The target is the FAD assembly factor SdhE from Suttonella.

Target sequence: MNPRLKWLCRRGMKELDLLMESYLQQDYPQASKARQVAFEKLLGYQDPLILDLLFGRERDADAEVQALIDILHDYQVAKAGE

Starting antibody Fv, with heavy (HC) and light (LC) chains each numbered sequentially: VH: QVQLVQSGAEVKKPGSSVKVSCKASGGSLSSHRISWVRQAPGQGLEWMGWIFAALGRTNYAQKFQGRVIITADESSNTAYMELNSLKSEDTAVYYCAKLKLKLDEEGLKVVLKYLDIWGQGTMVTVSS VL: DIVLTQTPLSLPVSLGDQASISCRSSQSLLNSNGNTFLHWYLQKPGQSPKLLIYKVSDRYSGVPDRFSGSGSGTDFTLKISRVEAEDLGVYFCSQVGKKLRITFGAGTKLELK

Every structure and effect described here comes from comparing computer-predicted interfaces, and none is measured.

Should we worry that LC T36D might wreck binding? There is some cause, as binding is predicted to worsen. LC T36, in CDR-L1, has no lasting contact with the target, and with aspartate there the complex cannot be modelled with confidence. No lost contact explains this, though a new negative charge may unsettle the surrounding loops. The starting design remains the parent, the best design so far and the one on which the next variant is built.

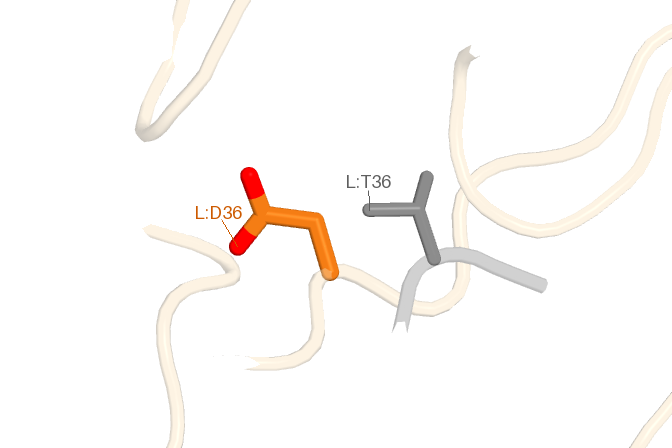
LC T36D, with no target residue near enough to draw; close-ups show the old side chain in gray, the new one in orange and target residues in blue. Each close-up shows one of several predicted models, with close polar atoms joined by dashes; a bond that most other predictions lack is treated as absent in the text.

Does HC L108W reduce affinity for the target? No, predicted affinity rises sharply. HC L108, in CDR-H3, only grazes target A80. The tryptophan instead settles against target M13, E15, L19, L51, L54, F55 and Q76, and makes a backbone hydrogen bond to Q76. This largely hydrophobic patch plausibly suits a broad, flat ring that can cover much nonpolar surface at once.

The rest of the interface adjusts too. HC L103 and HC E105 now lie against target F55, and LC L100 meets target V77, while LC K99 gives up its backbone hydrogen bond with target E82. This variant becomes the parent.

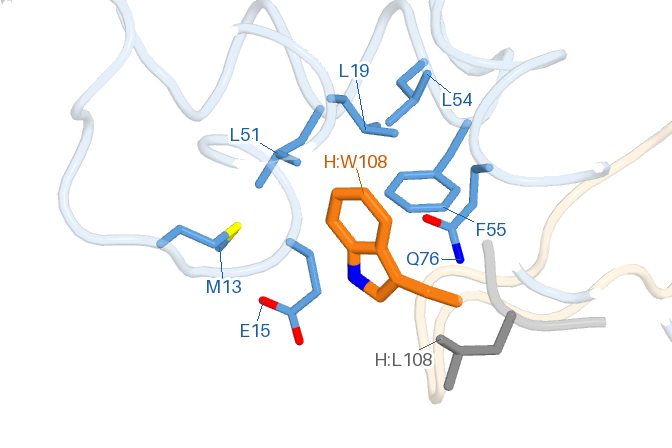
HC L108W with target M13, E15, L19, L51, L54, F55 and Q76.

Is the HC V110N variant worth pursuing? Not for binding, which is predicted to stay about the same. In CDR-H3, HC V110 rests on target V77, whereas the polar asparagine finds no steady partner. Its neighbors appear to compensate: HC V111 moves against target V77 and A80, and HC K113 hydrogen-bonds to the backbone of V77. Meanwhile, HC S31 loses its hydrogen bond to target D70, HC E105 its salt bridge with target R57, and LC L100 its contact with target V77. The trade seems roughly even, and the parent keeps valine.

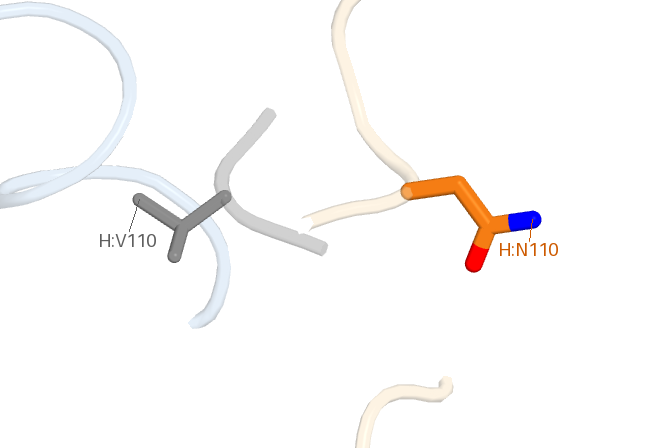
HC V110N, with the old binder laid onto the new pose and no target residue close enough to show.

How would HC K102Q/W108F change the interaction? It is predicted to weaken it. Both positions lie in CDR-H3. HC K102 only brushes target H73, and glutamine is similarly peripheral, brushing H73 and F55. Phenylalanine at HC 108 reaches the same target residues as tryptophan and keeps the backbone hydrogen bond to target Q76. The smaller ring may fill the patch less completely, but this variant cannot separate the two substitutions. Neither is kept.

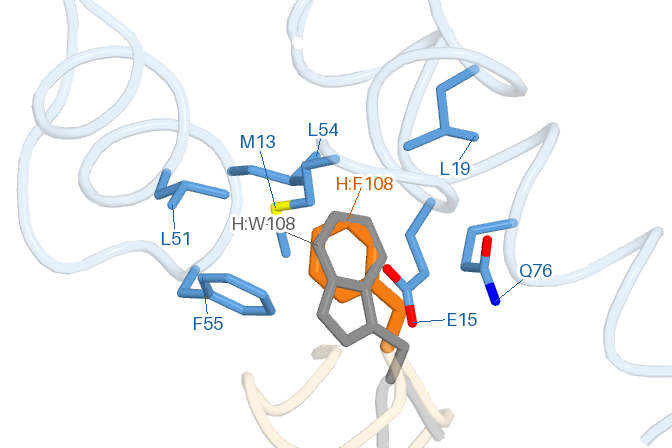
HC W108F with target M13, E15, L19, L51, L54, F55 and Q76.

Is there reason to fear that HC K102H will spoil binding? No, the prediction leaves binding much as it was. The lysine makes only glancing contact with target H73, and histidine does no more than skim H73 and F55. A positive charge thus seems unnecessary at this CDR-H3 position, and the ring adds nothing evident. The parent stays.

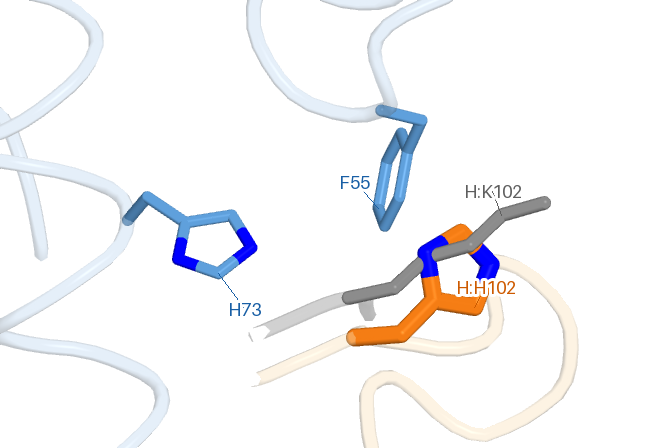
HC K102H beside target F55 and H73.

Does HC R57K/W108F lower affinity? Yes, computed affinity falls. In the parent, HC R57 of CDR-H2 forms a salt bridge with target D27. Lysine keeps the charge but pairs with target D74 instead, and HC L55 comes away from target D27. Phenylalanine at HC 108 holds its backbone hydrogen bond to target Q76 but no longer lies against target L19 and L51. Either change could contribute, although W108F is now common to two weaker variants. The pair is dropped.

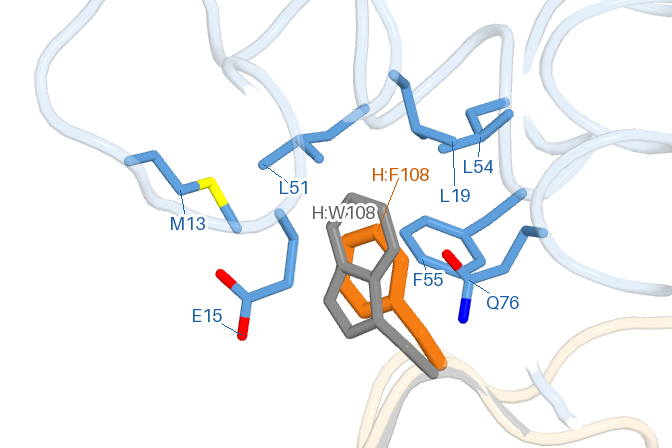
HC W108F with target M13, E15, L19, L51, L54, F55 and Q76 drawn around it.

Does the HC V110Y variant merit following up? No, it is predicted to bind far worse. The valine's contact with target V77 gives way to a complex with no reliable placement, so no new contacts can be read from it. Since asparagine is tolerated here, losing the valine is unlikely to be the whole problem. More probably, tyrosine is too bulky for this part of CDR-H3. The parent is unchanged.

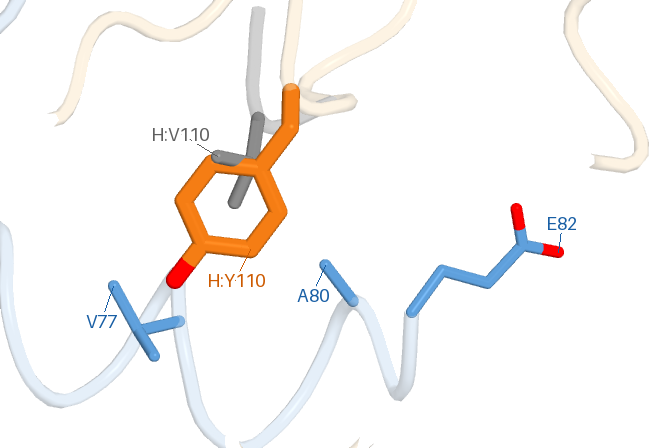
HC V110Y near target V77, A80 and E82.

What would HC L103F do to the interaction? It is expected to weaken it severely. HC L103, in CDR-H3, nestles among target F55, H73, Q76 and V77 and makes a backbone hydrogen bond to H73. With phenylalanine, the prediction fails to settle on a trustworthy arrangement. Both side chains are hydrophobic, so shape is the likelier issue: a rigid ring may not fit where a branched leucine does. Leucine stays.

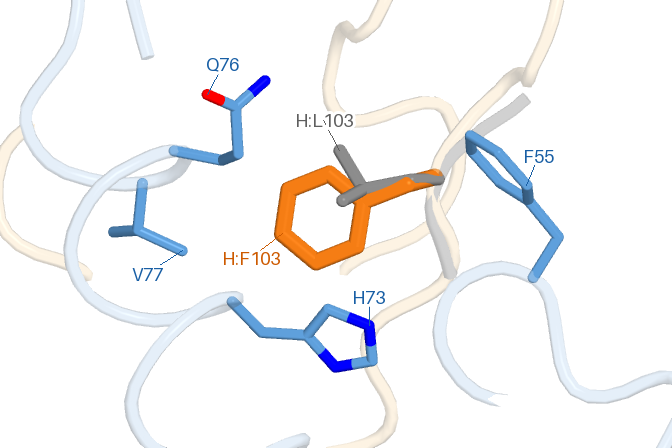
HC L103F among target F55, H73, Q76 and V77.

Should we be concerned that HC D104S could damage binding? No, it is predicted to enhance it. Aspartate and serine at this CDR-H3 position both make only marginal contact with target F55, so the contacts do not account for the gain. Removing a negative charge beside a nonpolar surface may help, or serine may suit the loop's shape better. This variant is the new parent.

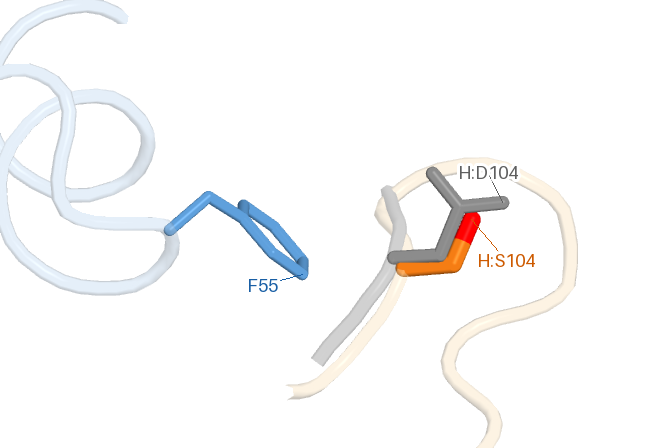
HC D104S next to target F55.

Does HC L103F reduce affinity now that the parent carries HC S104? Yes, modelled affinity drops steeply again. This time the phenylalanine can be placed, and it meets target F55, H73, Q76 and V77 just as leucine does, while HC L55 loses contact with target D27. Touching the same residues does not guarantee an equally good fit. The ring may nudge the antibody out of its preferred position, and the substitution is again set aside.

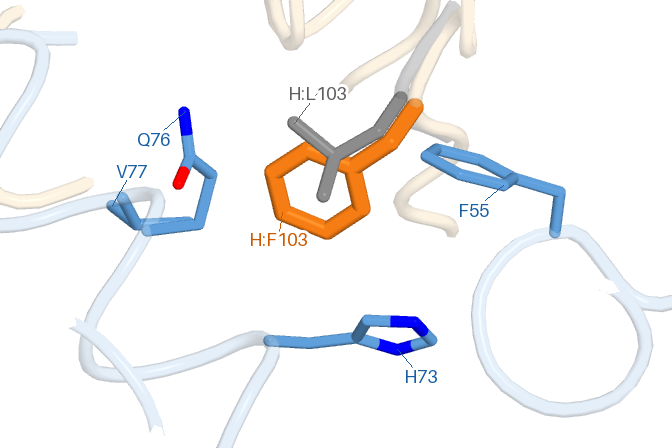
HC L103F in the parent carrying HC S104, with target F55, H73, Q76 and V77.

Is the variant combining HC W108D with LC L100G worth taking further? No, its predicted binding is much poorer. Aspartate at HC 108 leaves the tryptophan's whole patch and merely grazes target A80. In CDR-L3, glycine gives up the leucine's contact with target V77 and only skims target E82. HC L103 and HC E105 also come off target F55, and E105 loses its salt bridge with target R57. A short, charged side chain is a poor match for a hydrophobic patch that is bordered by acidic E15, but the glycine's share of the loss is unknown. Neither substitution is carried forward.

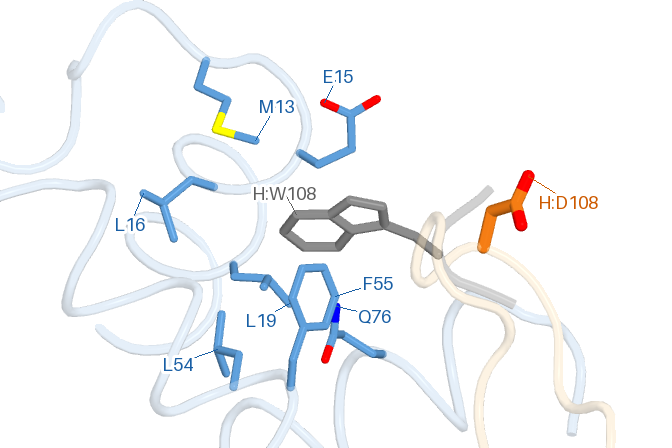
HC W108D with target M13, E15, L16, L19, L54, F55 and Q76.

How would HC L101A/L112E alter the interaction? It is predicted to strengthen it. Both substitutions are in CDR-H3. Alanine at HC 101 still rests on target V77, as leucine does, so a small side chain appears sufficient there. Neither leucine nor glutamate at HC 112 engages the target steadily. The contacts leave the gain unexplained, and neither substitution can take the credit alone. Both pass into the new parent.

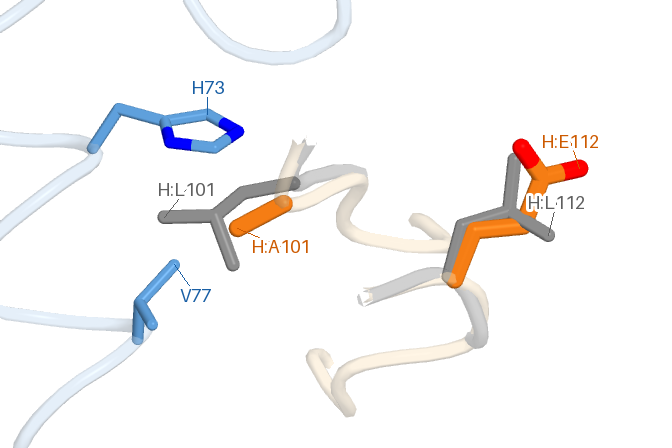
HC L101A/L112E with target H73 and V77.

Should we worry about HC W108F on its own? Yes, binding is predicted to worsen. In this parent, the tryptophan also reaches target L16. Phenylalanine loses that contact, while keeping the rest of the patch and the backbone hydrogen bond to target Q76. Elsewhere, HC R57 switches its salt bridge from target D74 to target D27. This variant isolates the substitution found in two earlier weaker pairs, and it suggests that the patch rewards the full size of tryptophan's double ring. Tryptophan is retained.

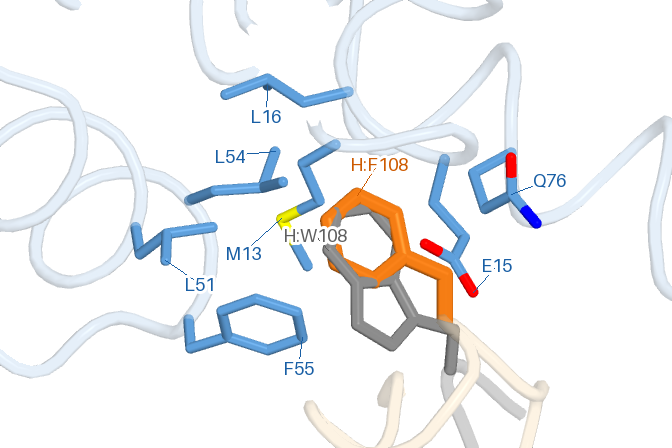
HC W108F with target M13, E15, L16, L51, L54, F55 and Q76.

Does HC K113L together with LC F37L cost affinity? No, predicted affinity holds about steady. HC K113, in CDR-H3, has no stable partner in this parent, whereas leucine leans on target V77. LC 37, in CDR-L1, has no lasting target contact with either side chain. HC V110 gains contact with target A80, HC R57 moves from target D74 to D27, and the framework residue HC E74 loses its salt bridge with target R35. The added nonpolar contacts may be offset by that loss, and the parent stands.

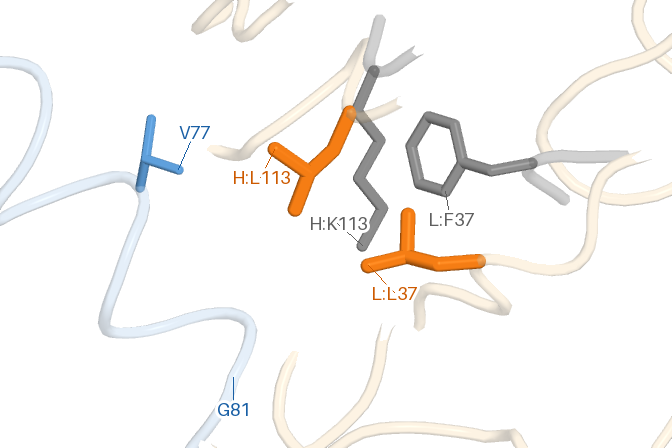
HC K113L and LC F37L with target V77 and G81.

Is the LC L38F variant worth pursuing for binding? No, the computed result is essentially unchanged. Neither leucine nor phenylalanine at this CDR-L1 position makes steady contact with the target, so the larger ring seems to be accommodated without adding to the interface. It is not adopted.

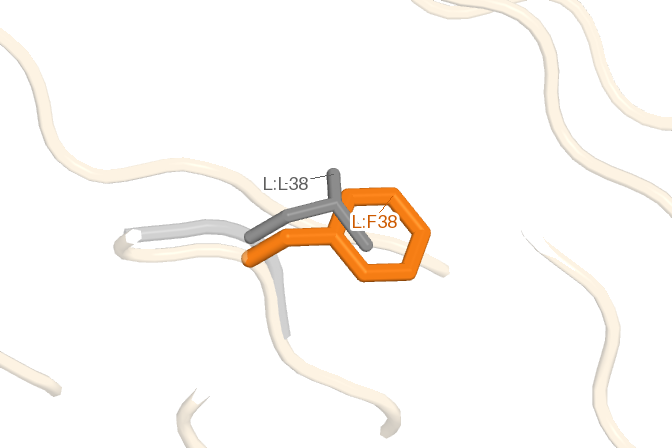
LC L38F, with no target residue close enough to draw.

How would LC Y60F affect the interaction? It is predicted to make little difference. The substitution removes a hydroxyl group in CDR-L2, where neither residue holds a contact with the target, so there is no apparent interfacial bond to lose. The parent keeps tyrosine.

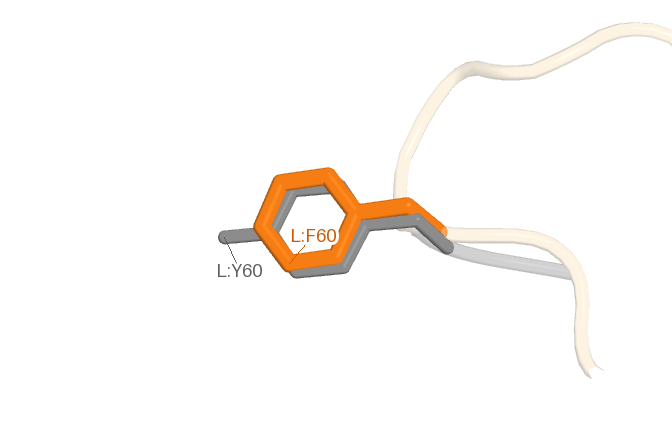
LC Y60F, with no target residue within drawing range.

The best design overall carries HC L101A/D104S/L108W/L112E, all in CDR-H3, with the light chain unaltered. Its interface is modelled with confidence, and it is predicted to bind far better than the starting design.

Its sequence is: VH: QVQLVQSGAEVKKPGSSVKVSCKASGGSLSSHRISWVRQAPGQGLEWMGWIFAALGRTNYAQKFQGRVIITADESSNTAYMELNSLKSEDTAVYYCAKLKAKLSEEGWKVVEKYLDIWGQGTMVTVSS VL: DIVLTQTPLSLPVSLGDQASISCRSSQSLLNSNGNTFLHWYLQKPGQSPKLLIYKVSDRYSGVPDRFSGSGSGTDFTLKISRVEAEDLGVYFCSQVGKKLRITFGAGTKLELK

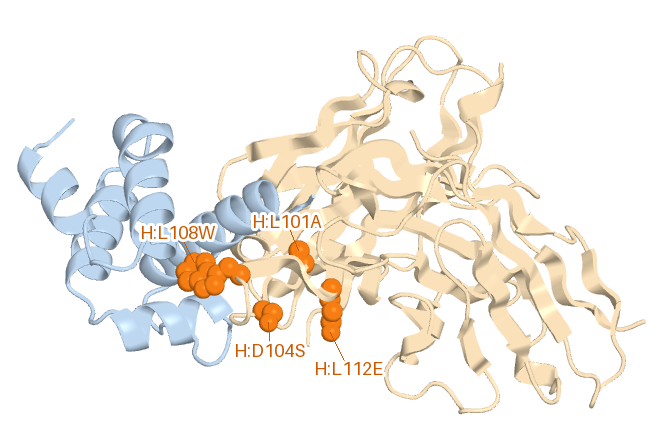
The whole final complex, with the target in pale blue, the binder in pale orange and the side chains that differ from the start as orange spheres.

Above all, the predictions favor tryptophan at HC 108, covering target M13, E15, L16, L19, L51, L54, F55 and Q76. Phenylalanine is a weaker replacement, and aspartate, tried only alongside another substitution, abandons the patch. They also favor leucine at HC 103, fitted among target F55, H73, Q76 and V77. Modest nonpolar side chains, HC A101, HC V110 and LC L100, gather around target V77. Serine is preferred to aspartate at HC 104, and HC A101 and E112 are supported only as a pair.

The favored design also holds target I71 with HC F52, A54 and L55, and offers complementary polar partners: HC R33 and R57 for target D74, HC S31 for target D70, HC E74 for target R35 and HC E105 for target R57. Most of these are not varied, so their individual worth is uncertain. The predictions argue against aromatic bulk at HC 103 or HC 110 and against aspartate at LC 36, and show little to gain from the substitutions tried at HC 102, HC 113 and LC 37, 38 and 60.